The site this binder faces poses a mixed chemical problem. Exposed strands offer hydrophobic side chains and backbone groups free to hydrogen bond, with acidic side chains set among them. Beside them lie loops rich in proline, where the surface is stiff and uneven, and a stretch with histidines and small polar residues. A binder has to satisfy all of these at once, burying greasy surface without stranding charge. The target is a PASTA domain-containing protein from Mycobacterium, and the binder is an antibody Fv, a heavy and a light variable domain. Both the structures and the binding outcomes described here are calculated, not measured, and whether any of these designs binds in reality is unknown. Residues are numbered sequentially along each chain.

Target sequence: MPDLIGQNAGPVEDRLKGLGITNIELSSANPEYKSVWVASNWTVVSTDPPPGCSINAHHQVVVYVTK

Starting binder, heavy and light chains: VH: EVKLQESGGGLVQPGGSLKLSCATSGFTFSDYGMYWVRQTPEKRLEWVAYIIESGGSSYYPDTVKGRFTISRDNAKNTLYLQMSRLKSEDTAMYYCARGNKLKGMDYWGQGTTVTVSS VL: DIVLTQSPSSLSASLGDTITITCHASQNIYILLSWYQQKPGNIPKLLIYKASNLDTGVPSRFSGSGSGTGFTLTISSLQPEDIATYYCQQYLTYKRTFGGGTKLEIK

Folding the sequences together gives this model.
């Protein structure tokens, strides 16, 4: 699992797909927005699994983002 | 129906060991990270172990690191906690809990009691 | 480690009351906070996730609010079955810490 914290969320899904990960969710950590519509407006604040964790293609990856 | 059932608790002397099990059913076990969480006699809740879906990575708070080992057998849908060098502070009800990356811990087992008596 | 401080530690209220329970985080956790209910003799049950979202089957008299470091669980129209201890939990990190709990009693 790469360290995505602090990065722009726009390229995150494609970067994870490039690693073979297919189960990806961007989730809003901002109380004003329930959904992430334009990822390039958002910044990564946390990931589950954490950075450095071994993952396979089918593991769920949740990327929490804010703006 | 999601079910989690812990077993293996009991009375043990300080310095002793126990192995807890958590049998699961009603969901695809290998799709979920799993936790062990303990509840002390004072009713405080503490996570004590986490293991990812594959079993490839595991994590512990400093209070149990080096003494507790979480493991899983995805073919048997079973989670384990090996506890060693037990202390009186480890006396608690031990729960297994299903991790949910969006919600926290969405399903909890019935708990198994571990008593470390001096 | 992220410390969660719940307030009050215990609370006594009457049926039909509206009560509030607070949870303070030692650092910004955004909205990554869940609330759990543990009825006497029972296991913890997830009530609320992401600070304000009710889990499936949770009555609408439960509500949550807050962000950053301050969070509130509100129970309106208090019912006898709401007697429980309530816990907050943060999940910003895999080191998922809990608040100390708030015991609710009906007088």
């Amino acid at each position: 699992m790469p360290d995505l914290i602090g990065q722009n969320a726009g390229p995150v899904e494609d970067r994870l797909k490039g690693l073979g990960i297919t189960n990806i969710e961007l989730s809003s950590a901002n109380p004003e927005y329930k959904s992430v519509w334009v990822a390039s407006n958002w910044t990564v604040v946390s990931t589950d699994p954490p950075p450095g964790c071994s993952i396979n293609a089918h593991h769920q990856v949740v990327v929490y983002v804010t703006k | 129906e999601v079910k989690l059932q812990e077993s293996g608790g009991g009375l043990v002397q300080p310095g002793g060991s126990l192995k807890l099990s958590c049998a699961t059913s009603g969901f695809t076990f290998s799709d979920y990270g799993m936790y062990w969480v303990r509840q002390t006699p004072e009713k405080r809740l503490e996570w004590v172990a986490y293991i990812i879906e594959s079993g490839g990575s595991s994590y512990y708070p400093d209070t149990v690191k080096g003494r507790f080992t979480i493991s899983r057998d995805n073919a048997k849908n079973t989670l384990y906690l090996q506890m060693s060098r037990l202390k009186s502070e480890d006396t608690a009800m031990y729960y297994c809990a299903r991790g949910n990356k969006l919600k926290g811990m969405d399903y909890w087992g019935q708990g198994t009691t571990v008593t470390v008596s001096s | 480690d992220i410390v969660l401080t719940q307030s009050p530690s215990s609370l006594s209220a009457s049926l039909g009351d509206t009560i509030t329970i607070t949870c303070h985080a030692s650092q910004n956790i955004y909205i990554l906070l869940s609330w759990y209910q543990q009825k006497p003799g029972n296991i913890p049950k997830l009530l609320i996730y992401k600070a304000s979202n009710l889990d499936t089957g949770v009555p609408s008299r439960f509500s949550g609010s807050g962000s950053g470091t301050g969070f509130t669980l509100t129970i309106s129209s208090l019912q006898p079955e709401d007697i429980a201890t309530y816990y907050c939990q943060q999940y910003l990190t895999y080191k998922r810490t809990f608040g100390g709990g708030t015991k609710l009693e009906i007088k």

In the starting model, the heavy chain covers the loop around target P50, C53 and H59 with I52, E53 and Y59 of CDR-H2, while K101 and L102 of CDR-H3 reach the strands at D48, V62 and Y64. The light chain places Y30, I31 and L32 of CDR-L1 near target A29, P31, V45 and Y64. Its K50 hydrogen bonds to S27 and S28, and its R96 forms a salt bridge with D48. This is the first parent sequence, and each design is compared with the parent sequence of its moment.

The first design carries the light-chain substitution I31→G in CDR-L1. After it, the binder is predicted to hold on to the target about as tightly as the parent sequence does, which is therefore retained. I31 packs against target A29 and P31; G31 has no side chain to do so, but its backbone hydrogen bonds to the backbone of A29. Light Y30 also gains T66 and light L32 gains A29, and these new contacts may offset the lost packing.

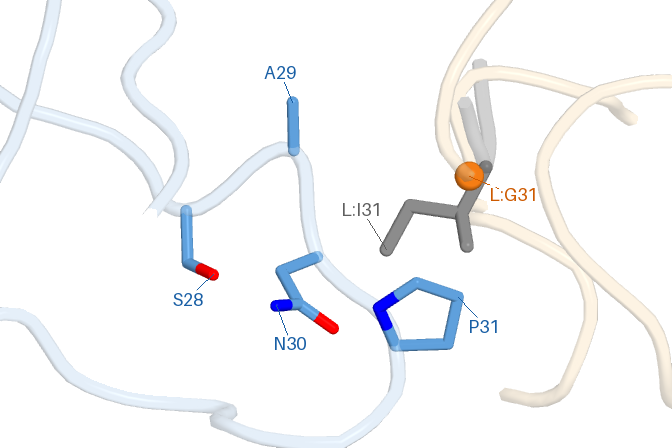
Light I31→G, with the old side chain in gray, the new residue in orange and target residues S28, A29, N30 and P31 in blue. Here and below, any dashes link polar atoms that lie close in one sampled model; only those that persist from model to model count as bonds in the text.

The next design combines heavy S57→T/K101→Y/L102→Y. What this combination does to binding, by prediction, is weaken it severely, and the parent sequence stands. In the parent, S57 only grazes target C53 and S54. K101 packs on D48, Q60 and V62, its side chain hydrogen bonds to the backbone of Q60, and its own backbone hydrogen bonds to Y64; L102 packs on E25 and V62. The variant yields no dependable placement, so its new contacts cannot be read. Tyrosine lacks the positive charge that lysine brings near D48, a possible reason for the loss, but the three substitutions are not separated.

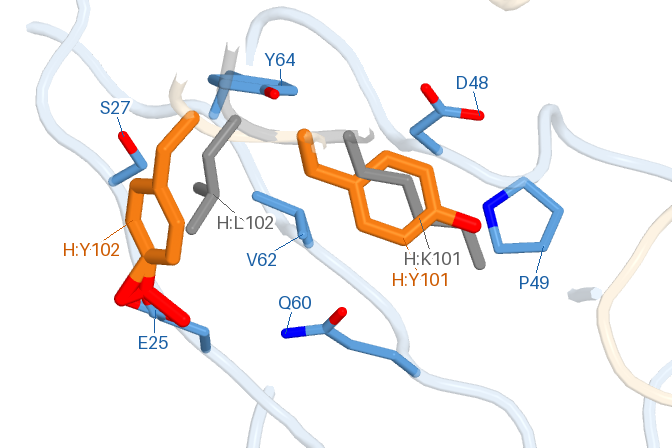
Heavy K101→Y and L102→Y, shown with target residues E25, D48, Q60, V62 and Y64.

Heavy I52→T, in CDR-H2, comes next. This variant is predicted to bind the target about as tightly as the parent sequence, which is kept. I52 packs on target C53, whereas the smaller T52 only brushes it. The contact appears to be worth little in this context, since trimming it costs nothing noticeable.

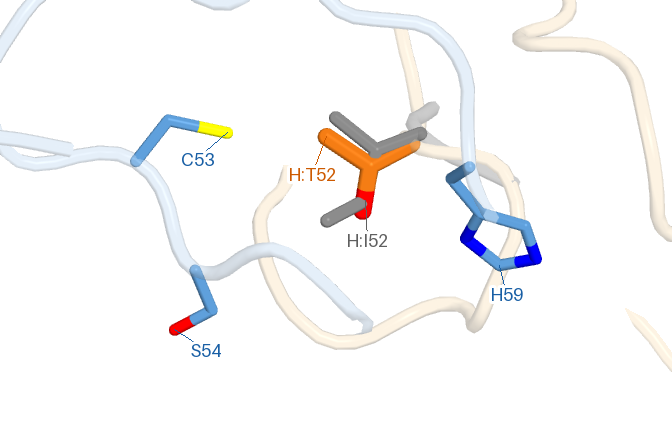
Heavy I52→T, shown with target residues C53, S54 and H59.

Heavy S54→E/K103→R with light Y94→F is the following design. On this target the combination is a probable improvement, and it becomes the parent sequence. S54, in CDR-H2, hardly meets target H59; E54 packs on H59 and hydrogen bonds to H58. R103, like K103 before it, makes no steady contact with the target, and F94 keeps the packing of Y94 on P50 without the hydroxyl. Elsewhere, heavy Y59 gains C53, light L32 gains A29, and light Y30 exchanges A29 for T66. An acidic side chain plausibly suits the histidines, but the predicted gain belongs to the three substitutions together.

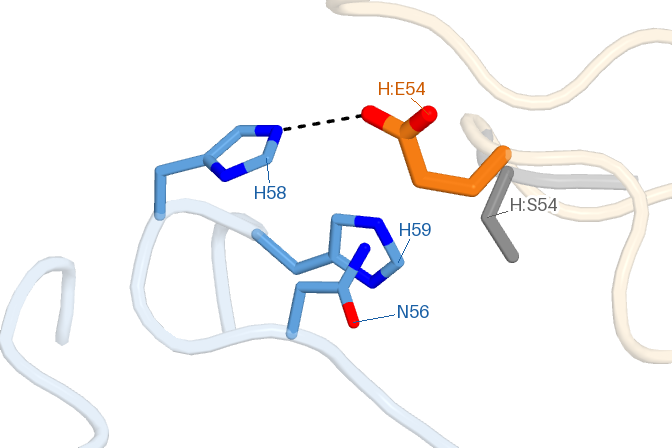
Heavy S54→E, shown with target residues N56, H58 and H59.

The next design returns to CDR-L1 with light I31→F. Its predicted affinity is down, and by a large margin, so the parent sequence is unchanged. I31 packs on target A29 and P31, but with F31 the model finds no trustworthy arrangement of the complex, and nothing can be said of the new contacts. The ring is larger than isoleucine's side chain, and a likely explanation is that the space beside A29 and P31 does not accommodate it.

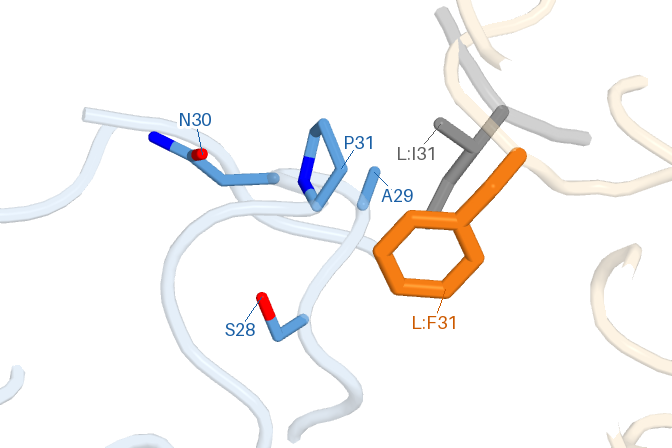
Light I31→F, shown with target residues S28, A29, N30 and P31.

In the design that follows, heavy Y59→R replaces an aromatic residue of CDR-H2 with a charged one. After this substitution, the binder is predicted to hold on to the target more tightly than the parent sequence does, and the arginine is carried forward. Y59 packs on target P50 and C53; R59 gives up that packing, and its side chain hydrogen bonds to the backbone of P51. Around it, the backbone of heavy S30 hydrogen bonds to H59, I52 reaches S54, and E54 reaches N56. The gain probably reflects arginine's ability to hydrogen bond to exposed loop backbone, helped by these neighboring contacts.

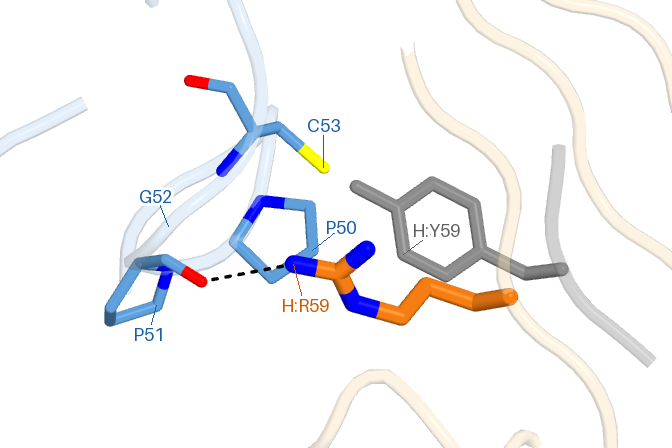
Heavy Y59→R, shown with target residues P50, P51, G52 and C53.

Heavy Y35→F is then joined with light Y30→W/K50→Y. What the combination does to binding is weaken it, by a large predicted margin, and the parent sequence is retained. Heavy Y35, in CDR-H1, scarcely meets target D48. Light Y30 packs on V45 and T66, while the side chain of light K50, in CDR-L2, hydrogen bonds to S27 and to the backbone of S28. No reliable pose emerges for the variant. A rigid tyrosine ring seems a poor substitute for the flexible, charged lysine, though the design does not show which substitution does the damage.

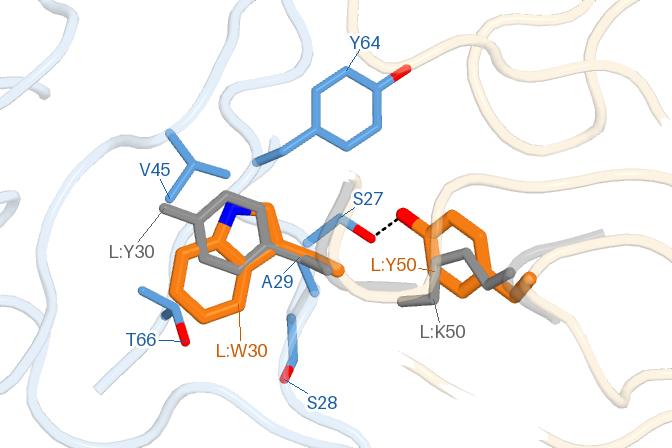
Light Y30→W and K50→Y, shown with target residues S27, S28, V45 and T66.

Heavy I52→T is now tested again, this time beside E54 and R59. The variant is predicted to bind about as tightly as the parent sequence, and the isoleucine stays. I52 now packs on target C53 and S54; T52 keeps only C53. The backbone of heavy S57 gains a hydrogen bond to S54, while E54 loses its contact with N56. These small gains and losses may simply cancel.

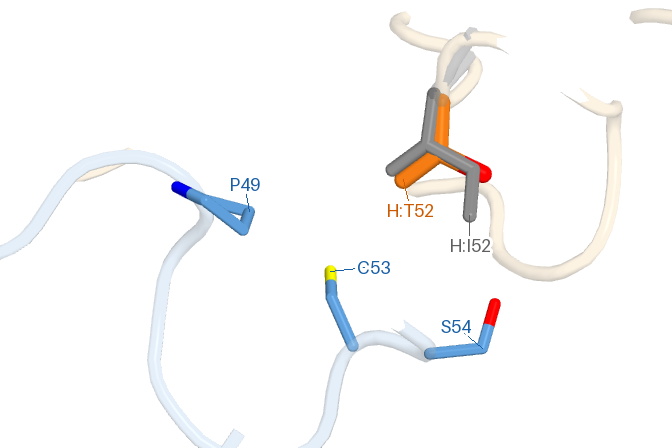
Heavy I52→T in the later parent sequence, shown with target residues P49, C53 and S54.

Light S52→D places an acid in CDR-L2. On the target this is a probable wash, and the parent sequence remains. S52 has no steady contact with the target, whereas D52 forms a salt bridge with target K34. The new pairing brings no predicted advantage, perhaps because both charges must give up water to meet.

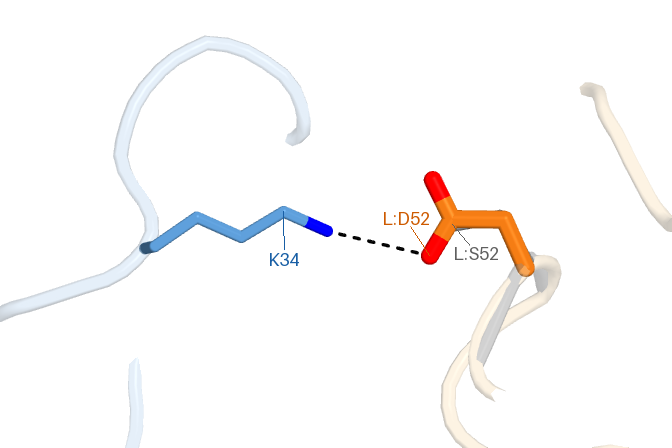
Light S52→D, shown with target residue K34.

The next design joins heavy G56→D/S57→G with light Y30→R. Its predicted affinity is far down, and the parent sequence is kept. In CDR-H2, G56 merely skims target S54, but S57 packs on C53 and hydrogen bonds to S54 through both its side chain and its backbone. Light Y30 packs on V45 and T66. The variant has no pose that can be relied upon. Glycine cannot supply the side-chain contacts of S57, and arginine puts charge against the greasy V45; either could contribute, and neither is isolated.

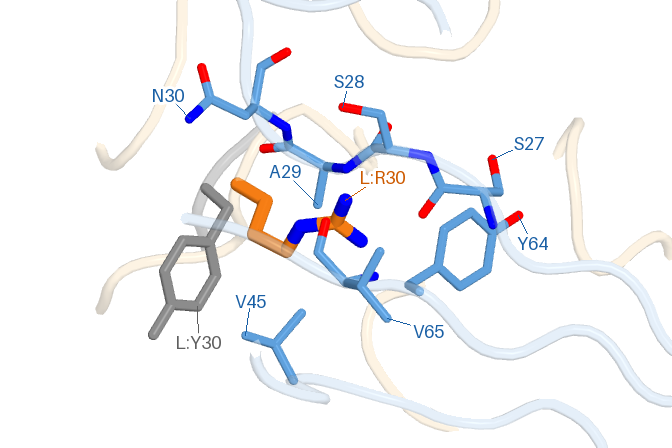
Light Y30→R, laid onto the pose of the earlier design, with target residues including A29, V45 and Y64.

Heavy D106→E, in CDR-H3, lengthens an acidic side chain without changing its charge. After it, the binder is predicted to hold on to the target about as tightly as the parent sequence does, so nothing is carried forward. Neither D106 nor E106 makes steady contact with the target, and this distance from the interface probably accounts for the indifference.

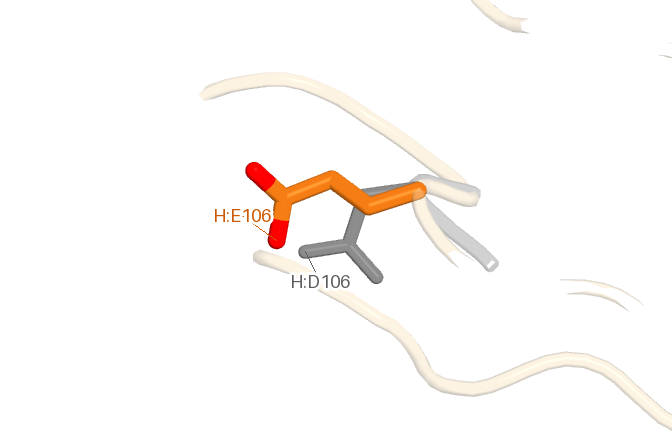
Heavy D106→E, with no target residue close enough to be drawn.

Heavy I52→L keeps the side chain greasy but changes its shape. What it does to binding, by prediction, is leave it as it is, and I52 remains in the parent sequence. I52 packs on target C53 and S54, L52 on P49, C53 and H59. Heavy E53 gains a backbone hydrogen bond to H59 and a side-chain hydrogen bond to the backbone of Q60. E54 packs on H58 instead of N56 and H59, and S30 loses its hydrogen bond to H59. The rearrangement is wide, yet its effects seem to balance.

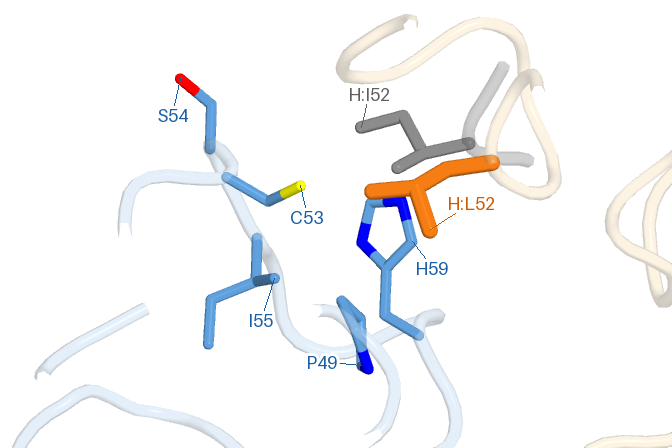
Heavy I52→L, shown with target residues P49, C53, S54 and H59.

Light I31→W puts the largest aromatic side chain at this CDR-L1 position. The variant is predicted to bind the target far less tightly than the parent sequence, which is retained. I31 packs on target A29 and P31; W31 touches both and adds N30 and K34, while heavy R59 gains C53. The contacts alone do not explain the loss. Together with the result for F31, it suggests that a bulky ring is poorly tolerated here even when it finds neighbors.

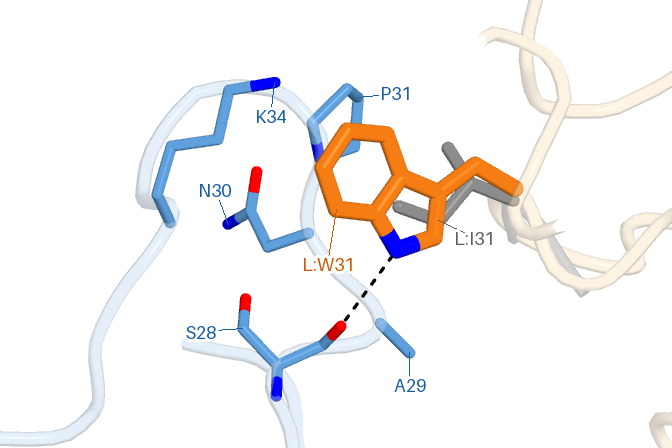
Light I31→W, shown with target residues A29, N30, P31 and K34.

Heavy R59→Y/K101→L is next combined with light I31→V. On the target this is a probable impairment, and a large one, so the parent sequence stands. R59 hydrogen bonds to the backbone of target P51. K101 holds D48, Q60, V62 and Y64 through packing and hydrogen bonds, and I31 packs on A29 and P31. The model offers no credible pose for the variant. Leucine removes the charge and the hydrogen-bonding side chain of K101, a plausible source of the loss, but the combination leaves this unproven.

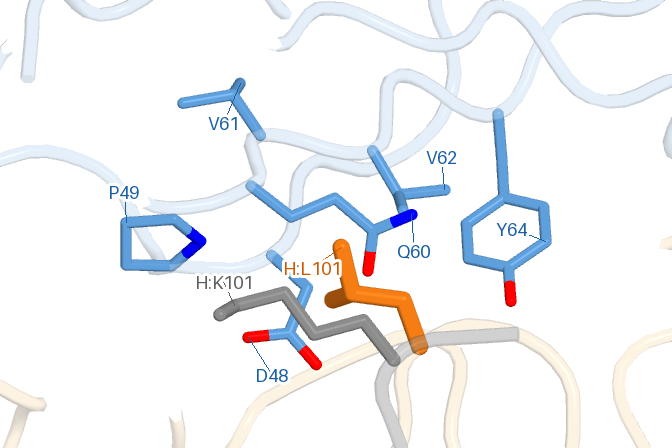
Heavy K101→L, laid onto the pose of the earlier design, with target residues D48, Q60, V62 and Y64.

Heavy G33→T adds a small branched side chain in CDR-H1. Its predicted affinity is up, and the threonine enters the parent sequence. Neither G33 nor T33 makes steady contact with the target. Instead, heavy Y50 gains a hydrogen bond to D48 and packing on P50, and I52 gains P49. In exchange, S30 loses its hydrogen bond to H59, I52 loses S54, and E54 loses N56. The benefit is presumably indirect, through the arrangement of neighboring binder residues.

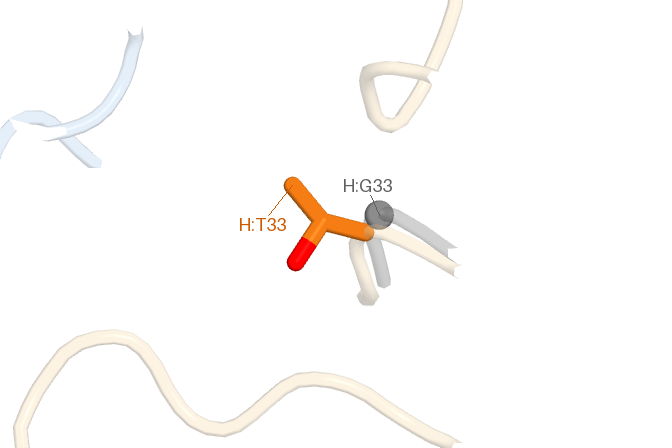
Heavy G33→T, with no target residue close enough to be drawn.

Heavy S57→N/L102→K is combined with light F94→Y. After these substitutions, the binder is predicted to hold on to the target far more loosely than the parent sequence does, and they are not adopted. N57 keeps the contacts of S57 with target C53 and the backbone of S54, and adds more to S54. K102 forms a salt bridge with E25 but loses the packing of L102 on V62, and Y94 still packs on P50. Heavy S30, I52 and E54 regain H59, S54 and N56 respectively, while I52 loses P49 and H59, and E53 loses the backbone of Q60. Giving up greasy contact with V62 may cost more than the new charge pair returns, though the three substitutions remain unseparated.

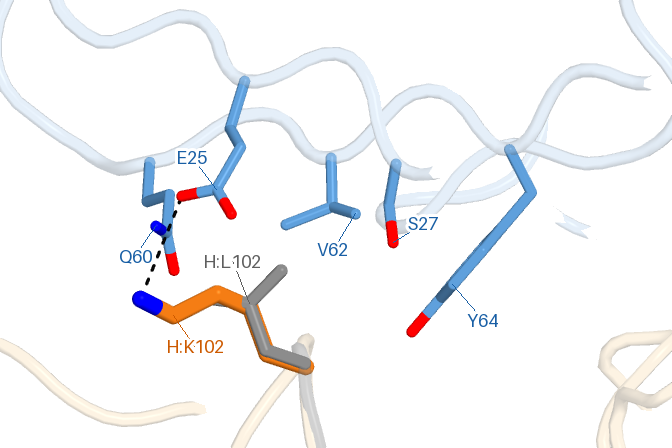
Heavy L102→K, shown with target residues E25, Q60, V62 and Y64.

The best design overall is thus the parent sequence that contains heavy G33→T, S54→E, Y59→R and K103→R with light Y94→F. It is predicted to bind far more tightly than the starting binder. In its modelled interface, E54 engages N56, H58 and H59, R59 packs on P50 and hydrogen bonds to the backbone of P51, and Y50 meets D48 and P50.

Final binder, heavy and light chains: VH: EVKLQESGGGLVQPGGSLKLSCATSGFTFSDYTMYWVRQTPEKRLEWVAYIIEEGGSSRYPDTVKGRFTISRDNAKNTLYLQMSRLKSEDTAMYYCARGNKLRGMDYWGQGTTVTVSS VL: DIVLTQSPSSLSASLGDTITITCHASQNIYILLSWYQQKPGNIPKLLIYKASNLDTGVPSRFSGSGSGTGFTLTISSLQPEDIATYYCQQYLTFKRTFGGGTKLEIK

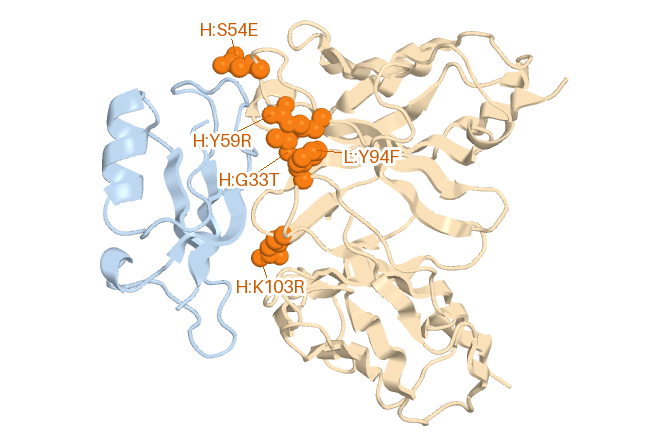
The whole final complex, with the target in pale blue, the binder in pale orange and the side chains that differ from the start as orange spheres.

What this target wants from a binder, as far as the predictions favor anything, is a different chemistry in each region. Against the loop from P50 to H59, they favor polar and charged side chains in CDR-H2. Arginine at heavy 59 has the clearest support, because it was tested alone; glutamate at heavy 54 fits the histidines but arrived with two other substitutions. Heavy 52 accepts isoleucine, leucine or threonine with little predicted difference. Heavy S57 is best left alone, although its replacements were tested only in combinations.

Against the strands, the predictions favor keeping lysine at heavy 101, beside D48 and the backbone of Q60, and greasy leucine at heavy 102, beside V62. Every design that altered either fared far worse, but always with other changes present. The same caution applies to light Y30, which packs on V45 and T66, and to light K50, which hydrogen bonds to S27 and S28. At light 31 the evidence is firmer: isoleucine and glycine serve about equally, while phenylalanine and tryptophan, each tested alone, are strongly disfavored.

Two broader lessons follow. An added contact is no guarantee of a predicted gain, as the salt bridge from light D52 and the extra packing of light W31 both show. And a residue that never touches the target can still matter, as heavy T33 suggests, so the positions that support the binding loops deserve attention alongside those that meet the target directly.